Scientist: The target is a DUF4254 domain-containing protein from a Gammaproteobacteria bacterium: MPASPSRFRQFRADIRRLIAEIENCMHARPQESDREYSLQVEVFEERCNHAERLAQEIAKDEQTLWGLRDGDARRLQDSLRLSLDYFRPEGRSDG

The starting nanobody, numbered sequentially along its chain, is: DVQLVESGGGLVQPGGSLRLSCAASGRISRVKVLGWFRQAPGKAREFVVAIDSLGDITDAVSLEGRFTISRDNAKNTVYLQINSLRPEDTAVYYCASISGYDDGDLPDESDYKYWGQGTLVTVSS

Here is the predicted structure of the unmutated complex.
Amino acid sequence: MPASPSRFRQFRADIRRLIAEIENCMHARPQESDREYSLQVEVFEERCNHAERLAQEIAKDEQTLWGLRDGDARRLQDSLRLSLDYFRPEGRSDG
Amino acid sequence: DVQLVESGGGLVQPGGSLRLSCAASGRISRVKVLGWFRQAPGKAREFVVAIDSLGDITDAVSLEGRFTISRDNAKNTVYLQINSLRPEDTAVYYCASISGYDDGDLPDESDYKYWGQGTLVTVSS
């Protein structure tokens, strides 16, 4: 394989894919007005904002900042996976 | 609920440079991609370059790297630097946005939901 894509580039690709999947799940699910759904939408939006801010910060000096912040990046990915678990339709899980 | 305003157009000589700005306001969390298109007199509008909220850039292959996009997150503003300007770069330049990362094909203008009014760039000797 040629020089591997940077881990930061892979992180951005993974975050993009994850956010898009969550948004697709939200569009396939009827909008509800209960408090739990509204809270989960707000939590998801905050997680997106945080991931985007972190990516933008690291992009300023990837060589220096990725190593310092990759733990934060992994935690943000994990937090978005919790949002995916909430919005994913029941019956799609790999049991 | 997203507004886009372009600025920075003007008259410039061949070989010169120009920097266009696109300021976004409103529901910024719903702006995942910001792109630049241009429309020369009498021609179809064409894709120039786009940047997403994670910093990834997609540009039109035919522009030979003369167009550089950058983003200032504190100002919610995207810039288009145009170098080595040629008369064929004369066009109205438009800023446009897509709401989600997987909502469309970045070169396809029909997938962009919000559009600015455009800023004119004229390249003449």
């Amino acid at each position: 394989m040629p020089a591997s894509p940077s881990r930061f580039r892979q992180f951005r690709a993974d975050i993009r894919r994850l956010i898009a999947e969550i948004e697709n799940c939200m569009h396939a699910r009827p909008q509800e007005s209960d408090r739990e759904y509204s809270l989960q939408v707000e939590v998801f939006e905050e997680r997106c904002n945080h991931a985007e801010r972190l990516a933008q910060e690291i992009a300023k000096d990837e060589q220096t900042l990725w190593g310092l912040r990759d733990g934060d990046a992994r935690r943000l990915q994990d937090s978005l996976r919790l949002s995916l678990d909430y919005f994913r339709p029941e019956g799609r899980s790999d049991g | 609920d997203v507004q886009l305003v372009e600025s920075g157009g003007g008259l410039v000589q061949p070989g010169g440079s120009l920097r266009l700005s696109c300021a976004a306001s409103g529901r910024i969390s719903r702006v995942k991609v910001l792109g630049w298109f241009r429309q020369a007199p009498g021609k179809a509008r064409e894709f120039v370059v786009a940047i997403d909220s994670l910093g990834d850039i997609t540009d039109a292959v035919s522009l030979e790297g003369r167009f550089t996009i950058s983003r200032d997150n504190a100002k919610n503003t995207v810039y288009l630097q145009i170098n080595s300007l040629r008369p064929e770069d004369t066009a109205v330049y438009y800023c446009a946005s897509i709401s989600g990362y997987d909502d469309g094909d970045l070169p396809d203008e029909s997938d962009y939901k919000y559009w600015g009014q455009g800023t004119l760039v004229t390249v003449s000797s």

Colleague: Every structure and binding outcome here is a computed prediction, not a measurement.

Scientist: The first trial makes binder mutations Val33→Ile and Asp56→Glu. Val33 has no steady contact, while Asp56 forms salt bridges with target Arg12 and Arg16. How does the variant fare?

Colleague: It is predicted to fare worse, so the start remains the working design. No reliable pose emerges to show which mutation is responsible.

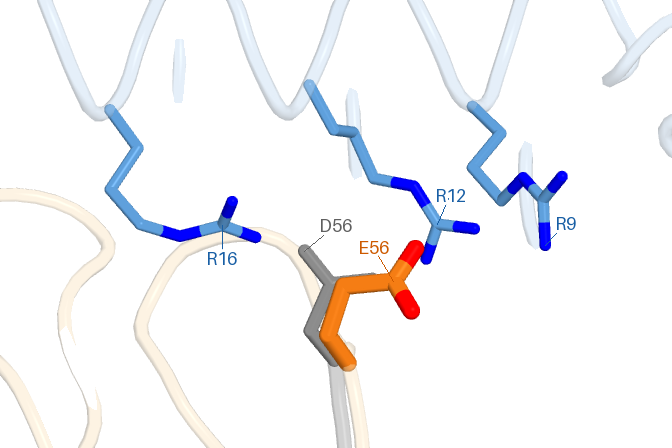
Asp56→Glu on the earlier pose, with the old side chain gray, the new one orange, and target Arg9, Arg12 and Arg16 blue. In every panel, a dashed line is a polar contact in that particular model; the text counts only contacts that most of the models share.

Scientist: Lys32→Asn changes a residue that forms a salt bridge with target Glu52. Should I worry?

Colleague: No, predicted binding is far better, and this becomes the working design. Asn32 makes no steady contact, but the binder shifts. Its Ser29 and Arg30 backbone now hydrogen-bond to target Glu23, and Arg30 rests against target Cys48, while its Ser53 and Asn73 lose hydrogen bonds to target Gln56. Removing the lysine may free the binder to settle more favorably.

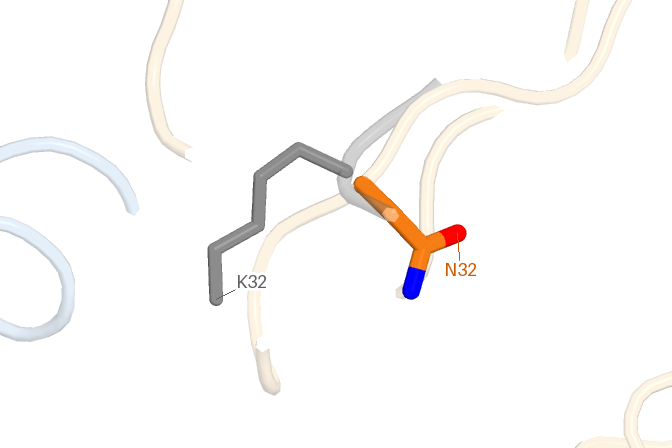
Lys32→Asn, with the old binder laid onto the new pose.

Scientist: Asp56 now pairs with target Arg9, Arg12 and Arg16, and binder Tyr101 lies against target Arg16, Arg17 and Ala20. Is Asp56→Ser with Tyr101→Asn an improvement?

Colleague: No, a large predicted regression, without a dependable pose. Losing the charge, the aromatic surface or both could explain it.

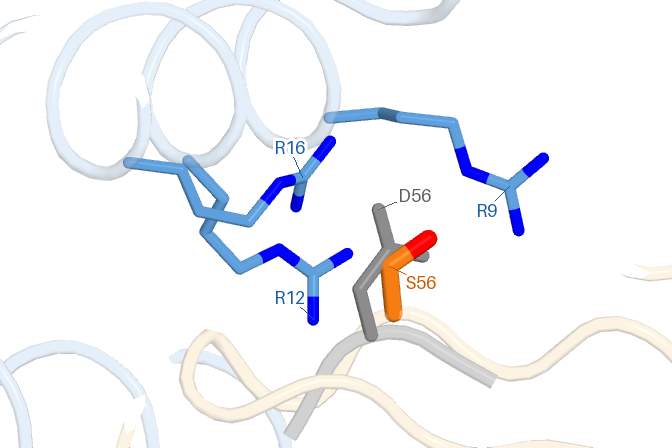
Asp56→Ser on the earlier pose, with target Arg9, Arg12 and Arg16.

Scientist: Suppose I claim that Asp56→Gln alone, beside the same three arginines, beats the working design. Do you agree?

Colleague: I disagree; modelled binding is far worse, and the pose is uncertain. Glutamine is polar but neutral, which suggests that this arginine cluster wants a negative charge.

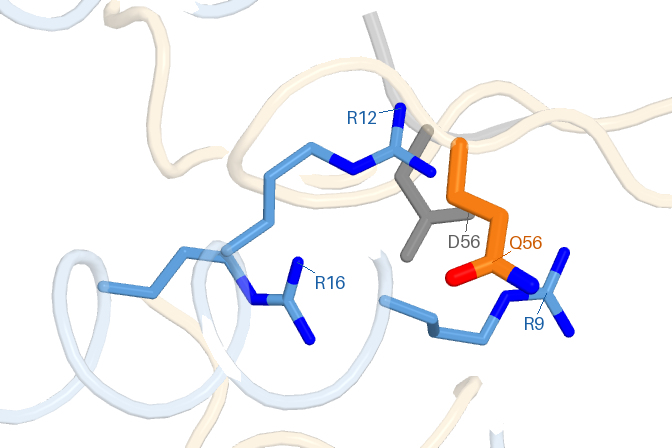
Asp56→Gln on the earlier pose, with target Arg9, Arg12 and Arg16.

Scientist: Asp56→Glu changes that residue again, alongside Ser99→Asn at a CDR3 position with no steady contact. Which way does binding move?

Colleague: Upward in the prediction, and both mutations are kept. Glu56 forms salt bridges with target Arg9 and Arg16 and leans on Arg12, while Asn99 stays unengaged. Retaining an acid probably suits the cluster, but neither mutation can take sole credit.

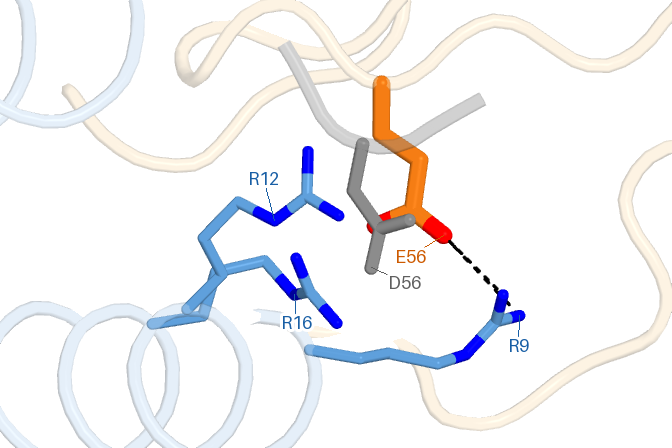
Asp56→Glu, with target Arg9, Arg12 and Arg16.

Scientist: Binder Arg27 grazes target His27, and Leu54 in CDR2 nestles among target Arg12, Ile15, Arg16, Ala51, Glu52 and Ala55. How does Arg27→Met with Leu54→Pro fare?

Colleague: Far worse in the model, with no trustworthy pose. Proline could remove leucine's packing and distort the loop, though the methionine may also hurt.

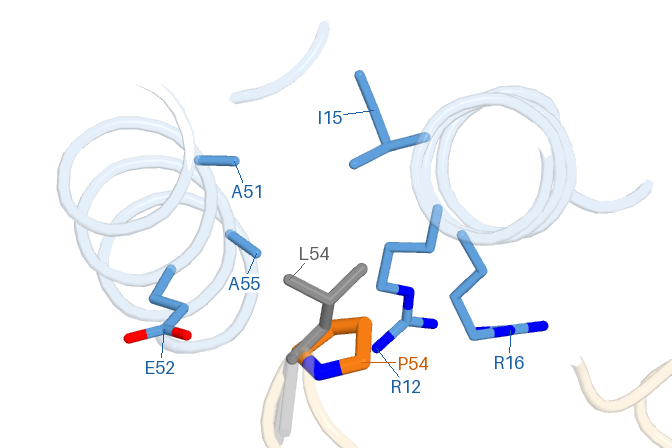
Leu54→Pro on the earlier pose, with target Arg12, Ile15, Arg16, Ala51, Glu52 and Ala55.

Scientist: Tyr101→Trp changes the ring lying against target Arg16, Arg17 and Ala20. Should I be concerned?

Colleague: Yes, binding is predicted to worsen greatly. Tryptophan keeps target Arg16 but otherwise meets Ile19, Ala51 and Glu52, while binder Leu54 loses Ala51. The larger ring seems to move into space its neighbors were using.

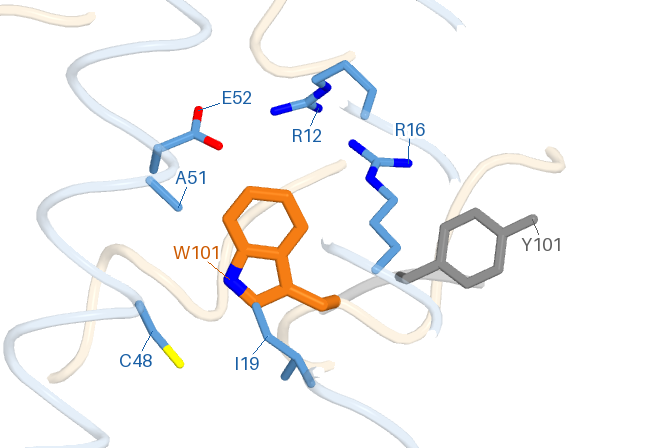
Tyr101→Trp on the new pose, with target residues including Arg16, Ile19, Ala51 and Glu52.

Scientist: Val31 in CDR1 sits against target Arg16, Ile19 and Ala20. Does Val31→Met improve binding?

Colleague: No, it is a large computed setback. Met31 keeps target Arg16 and Ile19 but misses Ala20, and binder Tyr101 loses its packing against Arg17 and Ala20. Compact valine probably fits better than a long, flexible chain.

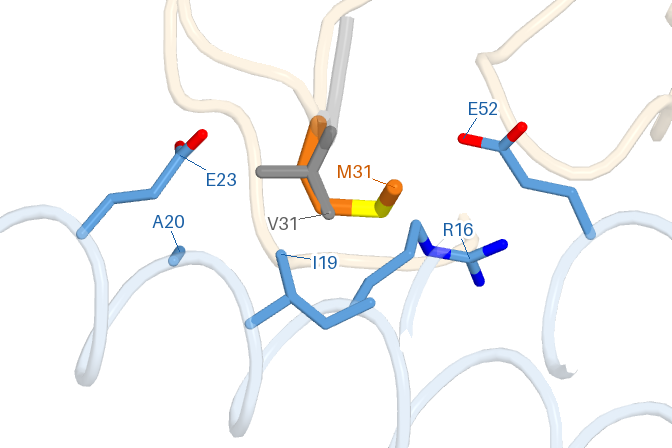
Val31→Met, with target residues including Arg16, Ile19 and Ala20.

Scientist: Arg30 in CDR1 forms salt bridges with target Glu45 and Glu52, touches Cys48, and hydrogen-bonds to Asn49 and, through its backbone, Glu23. Would you agree that Arg30→Lys makes a better binder?

Colleague: No, it is predicted to bind far worse. Lysine keeps the backbone bond and touches target Glu23 and Glu45, but forms neither salt bridge. Charge alone seems insufficient, as arginine's broad guanidinium group can engage several partners at once.

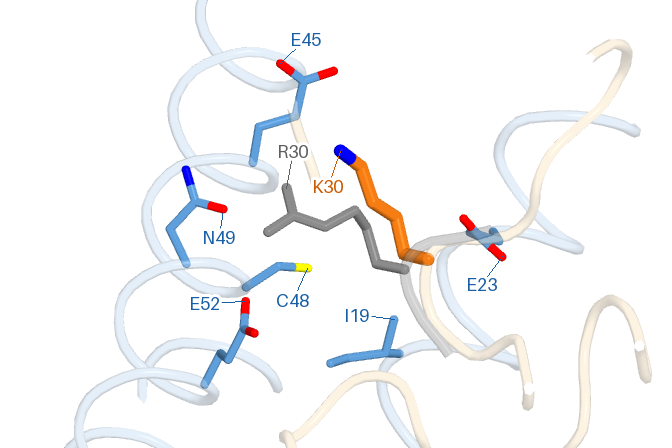
Arg30→Lys, with target residues including Glu23, Glu45, Cys48, Asn49 and Glu52.

Scientist: Arg30→Asn with Leu54→Gln changes both that network and the packing around target Ile15 and Ala51. Where does that push binding?

Colleague: Steeply downward in the prediction, leaving no credible pose. Asparagine is short and neutral, and glutamine brings polarity to a largely nonpolar contact, so either could be responsible.

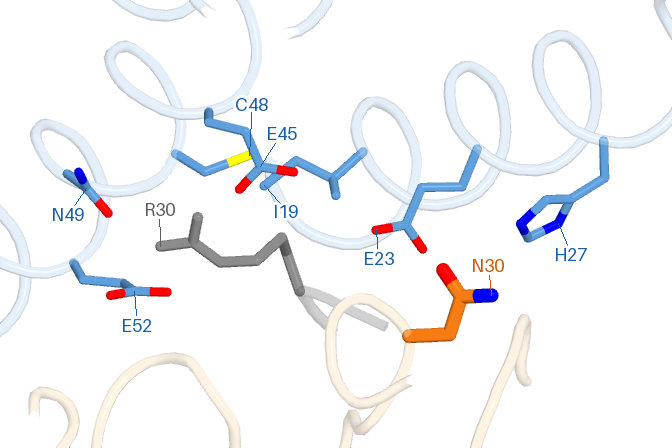
Arg30→Asn on the earlier pose, with target residues including Glu23, Glu45 and Glu52.

Scientist: How does Arg27→Met fare alone, given that the arginine only brushes target His27?

Colleague: Far worse, by prediction. Met27 packs against that histidine, while binder Leu54 and Asn73 lose packing with target Ala55 and Glu52, respectively. These small changes hardly explain the drop, but it means the earlier paired result cannot be pinned on proline alone.

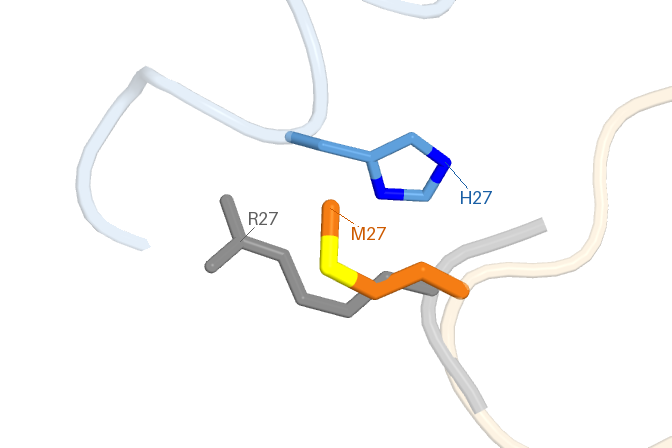
Arg27→Met on the new pose, with target His27.

Scientist: Arg30→Gly changes the partner of target Glu45 and Glu52. Is that cause for worry?

Colleague: Yes, expected binding is far weaker. The pose shifts, glycine only skims target Ile19, Glu23 and Cys48, and binder Ser29 loses its hydrogen bond. The arginine probably anchors the loop.

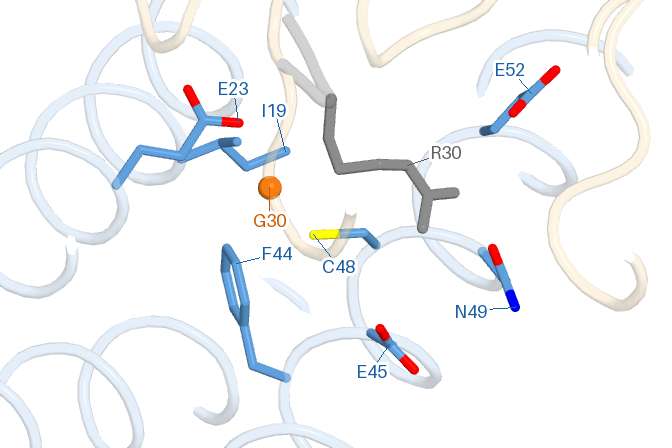
Arg30→Gly, with target residues including Ile19, Glu23, Glu45 and Cys48.

Scientist: Arg30→Leu with Val31→Glu changes that arginine and its neighbor on target Arg16, Ile19 and Ala20. Is this an improvement?

Colleague: No, a large modelled regression, with no reliable placement. Leucine cannot form salt bridges, and glutamate may suit the nonpolar patch poorly, though their effects cannot be separated.

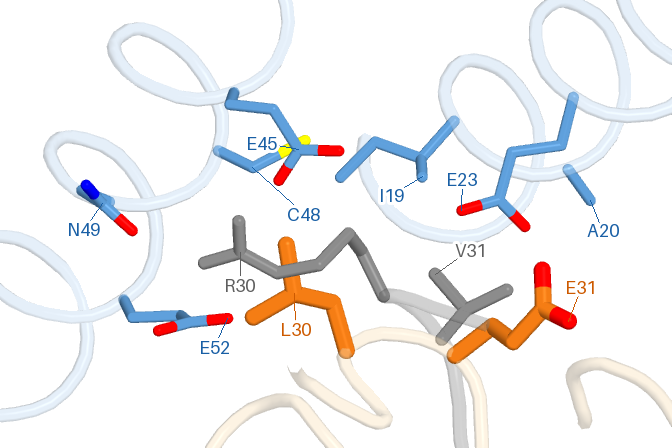
Arg30→Leu and Val31→Glu on the earlier pose, with target residues including Ile19, Ala20, Glu45 and Glu52.

Scientist: Binder Glu56 pairs with target Arg9 and Arg16, while Lys113 in CDR3 has no steady contact. I claim that Glu56→Asp with Lys113→Asp binds better. Agree or disagree?

Colleague: Disagree; predicted binding is about equal, so neither is kept. Asp56 pairs with target Arg9 and Arg12, and Asp113 finds no steady partner. Either acid appears acceptable at position 56.

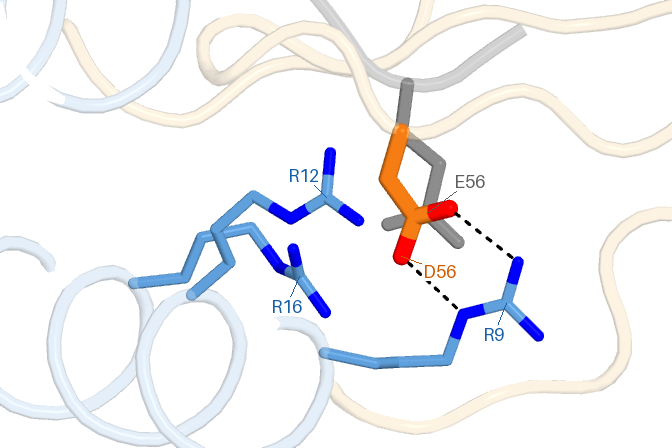
Glu56→Asp, with target Arg9, Arg12 and Arg16.

Scientist: Val31→Ala with Glu56→Tyr alters the contacts at target Ile19 and Ala20 and at the arginine cluster. Which way does binding go?

Colleague: Sharply downward in the model. Ala31 no longer reaches target Ala20, and Tyr56 lies against target Arg12 without salt bridges. Both losses plausibly contribute.

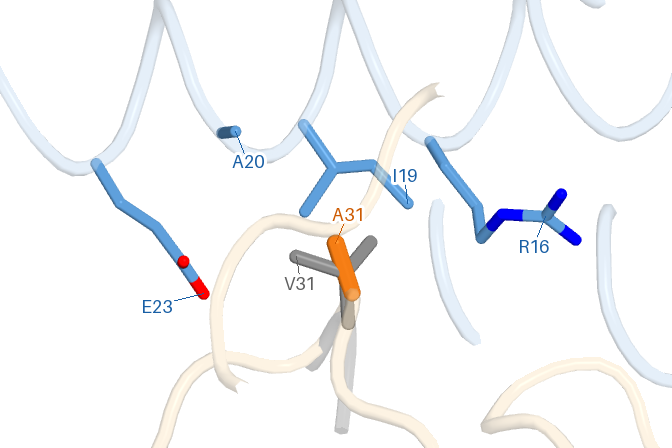
Val31→Ala, with target Arg16, Ile19, Ala20 and Glu23.

Scientist: How does Val31→Lys fare, at that same site against target Arg16, Ile19 and Ala20?

Colleague: It is predicted to fare far worse, and no convincing pose emerges. A long, positive side chain probably sits badly on nonpolar surface beside an arginine.

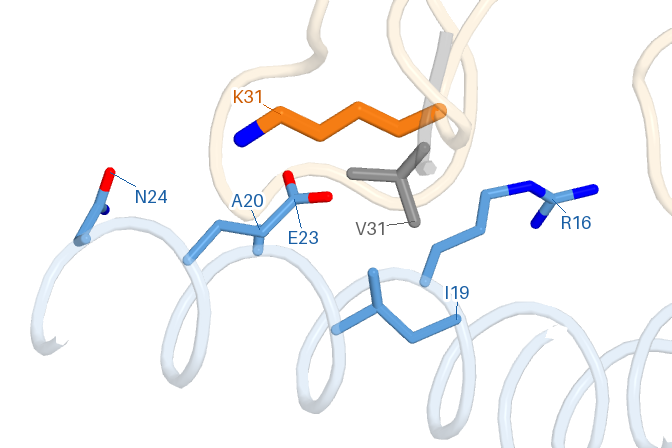
Val31→Lys on the earlier pose, with target residues including Arg16, Ile19 and Ala20.

Scientist: Asp102→Ser with Lys113→Asp changes two CDR3 residues that currently lack steady contacts. Should I worry?

Colleague: No, predicted binding improves, and both join the working design. Ser102 grazes target Arg16, and Asp113 remains unengaged. That arginine gains a backbone hydrogen bond with binder Val31 and loses its salt bridge with binder Glu56. The benefit may be indirect, and neither mutation is tested alone.

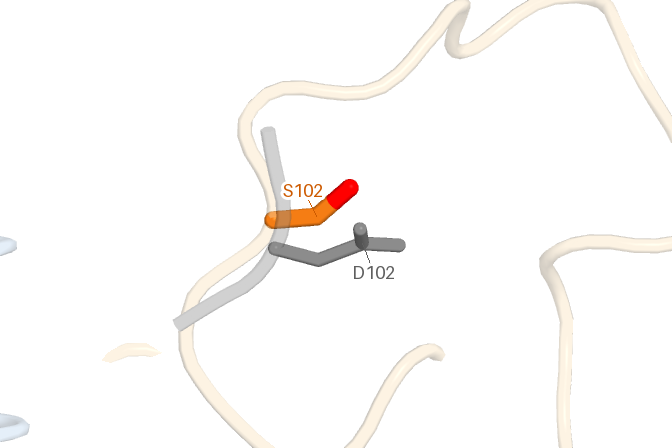
Asp102→Ser, with no target residue close enough to be drawn.

Scientist: Binder Asp52 in CDR2 touches target Arg16 and forms a salt bridge with it. Is Asp52→Phe an improvement?

Colleague: No, a predicted regression. The ring still touches Arg16, and binder Glu56 regains its bridge there, but binder Val31 loses its backbone bond and Tyr101 its packing with that arginine. An aromatic contact apparently cannot replace the acid.

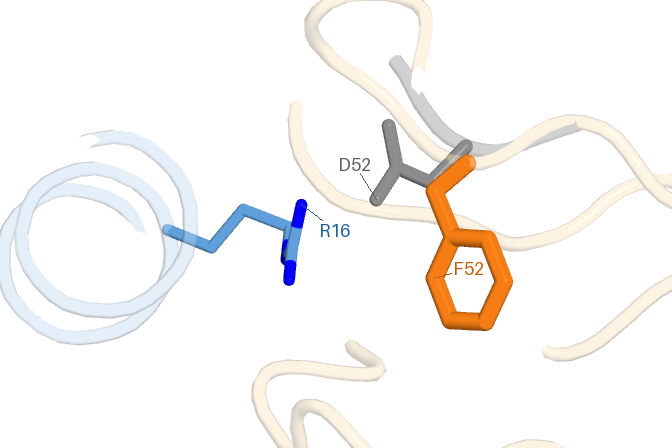
Asp52→Phe, with target Arg16.

Scientist: Binder Val33 now brushes target Arg16, and Thr58 in CDR2 has no steady contact. Would you agree that Val33→Ile with Thr58→Asp binds better?

Colleague: No, modelled binding is worse. Neither new residue holds a contact. Target Arg16 regains its bridge with binder Glu56 but loses the Val31 backbone bond and Asp52 packing. Both trials containing Ile33 do worse, which casts suspicion on it without isolating it.

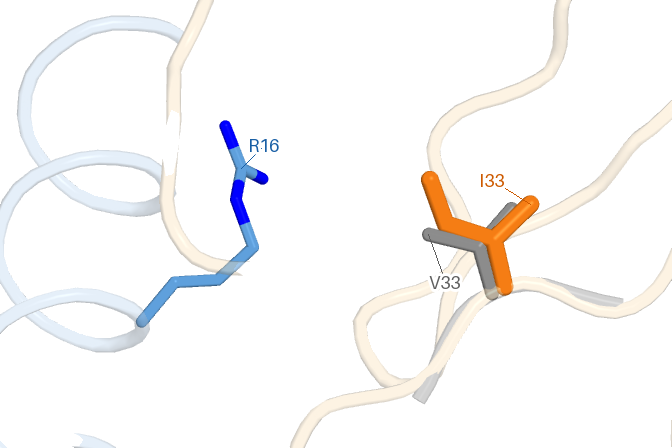
Val33→Ile, with target Arg16.

Scientist: Which design is best overall?

Colleague: The one carrying Lys32→Asn, Asp56→Glu, Ser99→Asn, Asp102→Ser and Lys113→Asp. It has a confidently modelled interface and is predicted to bind far better than the start: DVQLVESGGGLVQPGGSLRLSCAASGRISRVNVLGWFRQAPGKAREFVVAIDSLGEITDAVSLEGRFTISRDNAKNTVYLQINSLRPEDTAVYYCASINGYSDGDLPDESDYDYWGQGTLVTVSS

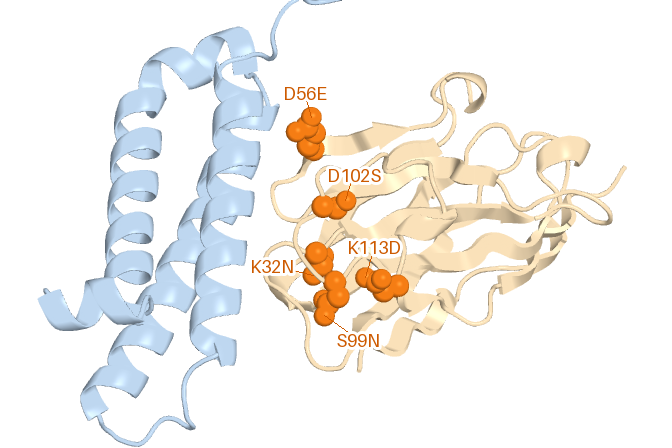
The final complex, with the target pale blue, the binder pale orange and side chains that differ from the start as orange spheres.

Scientist: What does this target want from a binder?

Colleague: The predictions favor complementary charges around closely fitted packing. On the binder, that means arginine at 30 for target Glu45, Asn49 and Glu52, either acid at 56 for the target's arginine cluster, and aspartate at 52 for target Arg16. The packing comes from compact Val31 against target Ile19 and Ala20, Tyr101 against target Arg16, Arg17 and Ala20, and Leu54, never varied alone, around target Ile15 and Ala51. Binder Ser29 and Asn73 add hydrogen bonds to target Glu23 and Glu52, respectively.

The predictions also favor keeping binder Arg27 despite its faint contact, and asparagine over lysine at 32 even at the cost of a salt bridge. They argue against replacing Arg30 even with lysine, removing the acids at 52 or 56, putting a long or charged side chain at 31, and enlarging Tyr101 to tryptophan.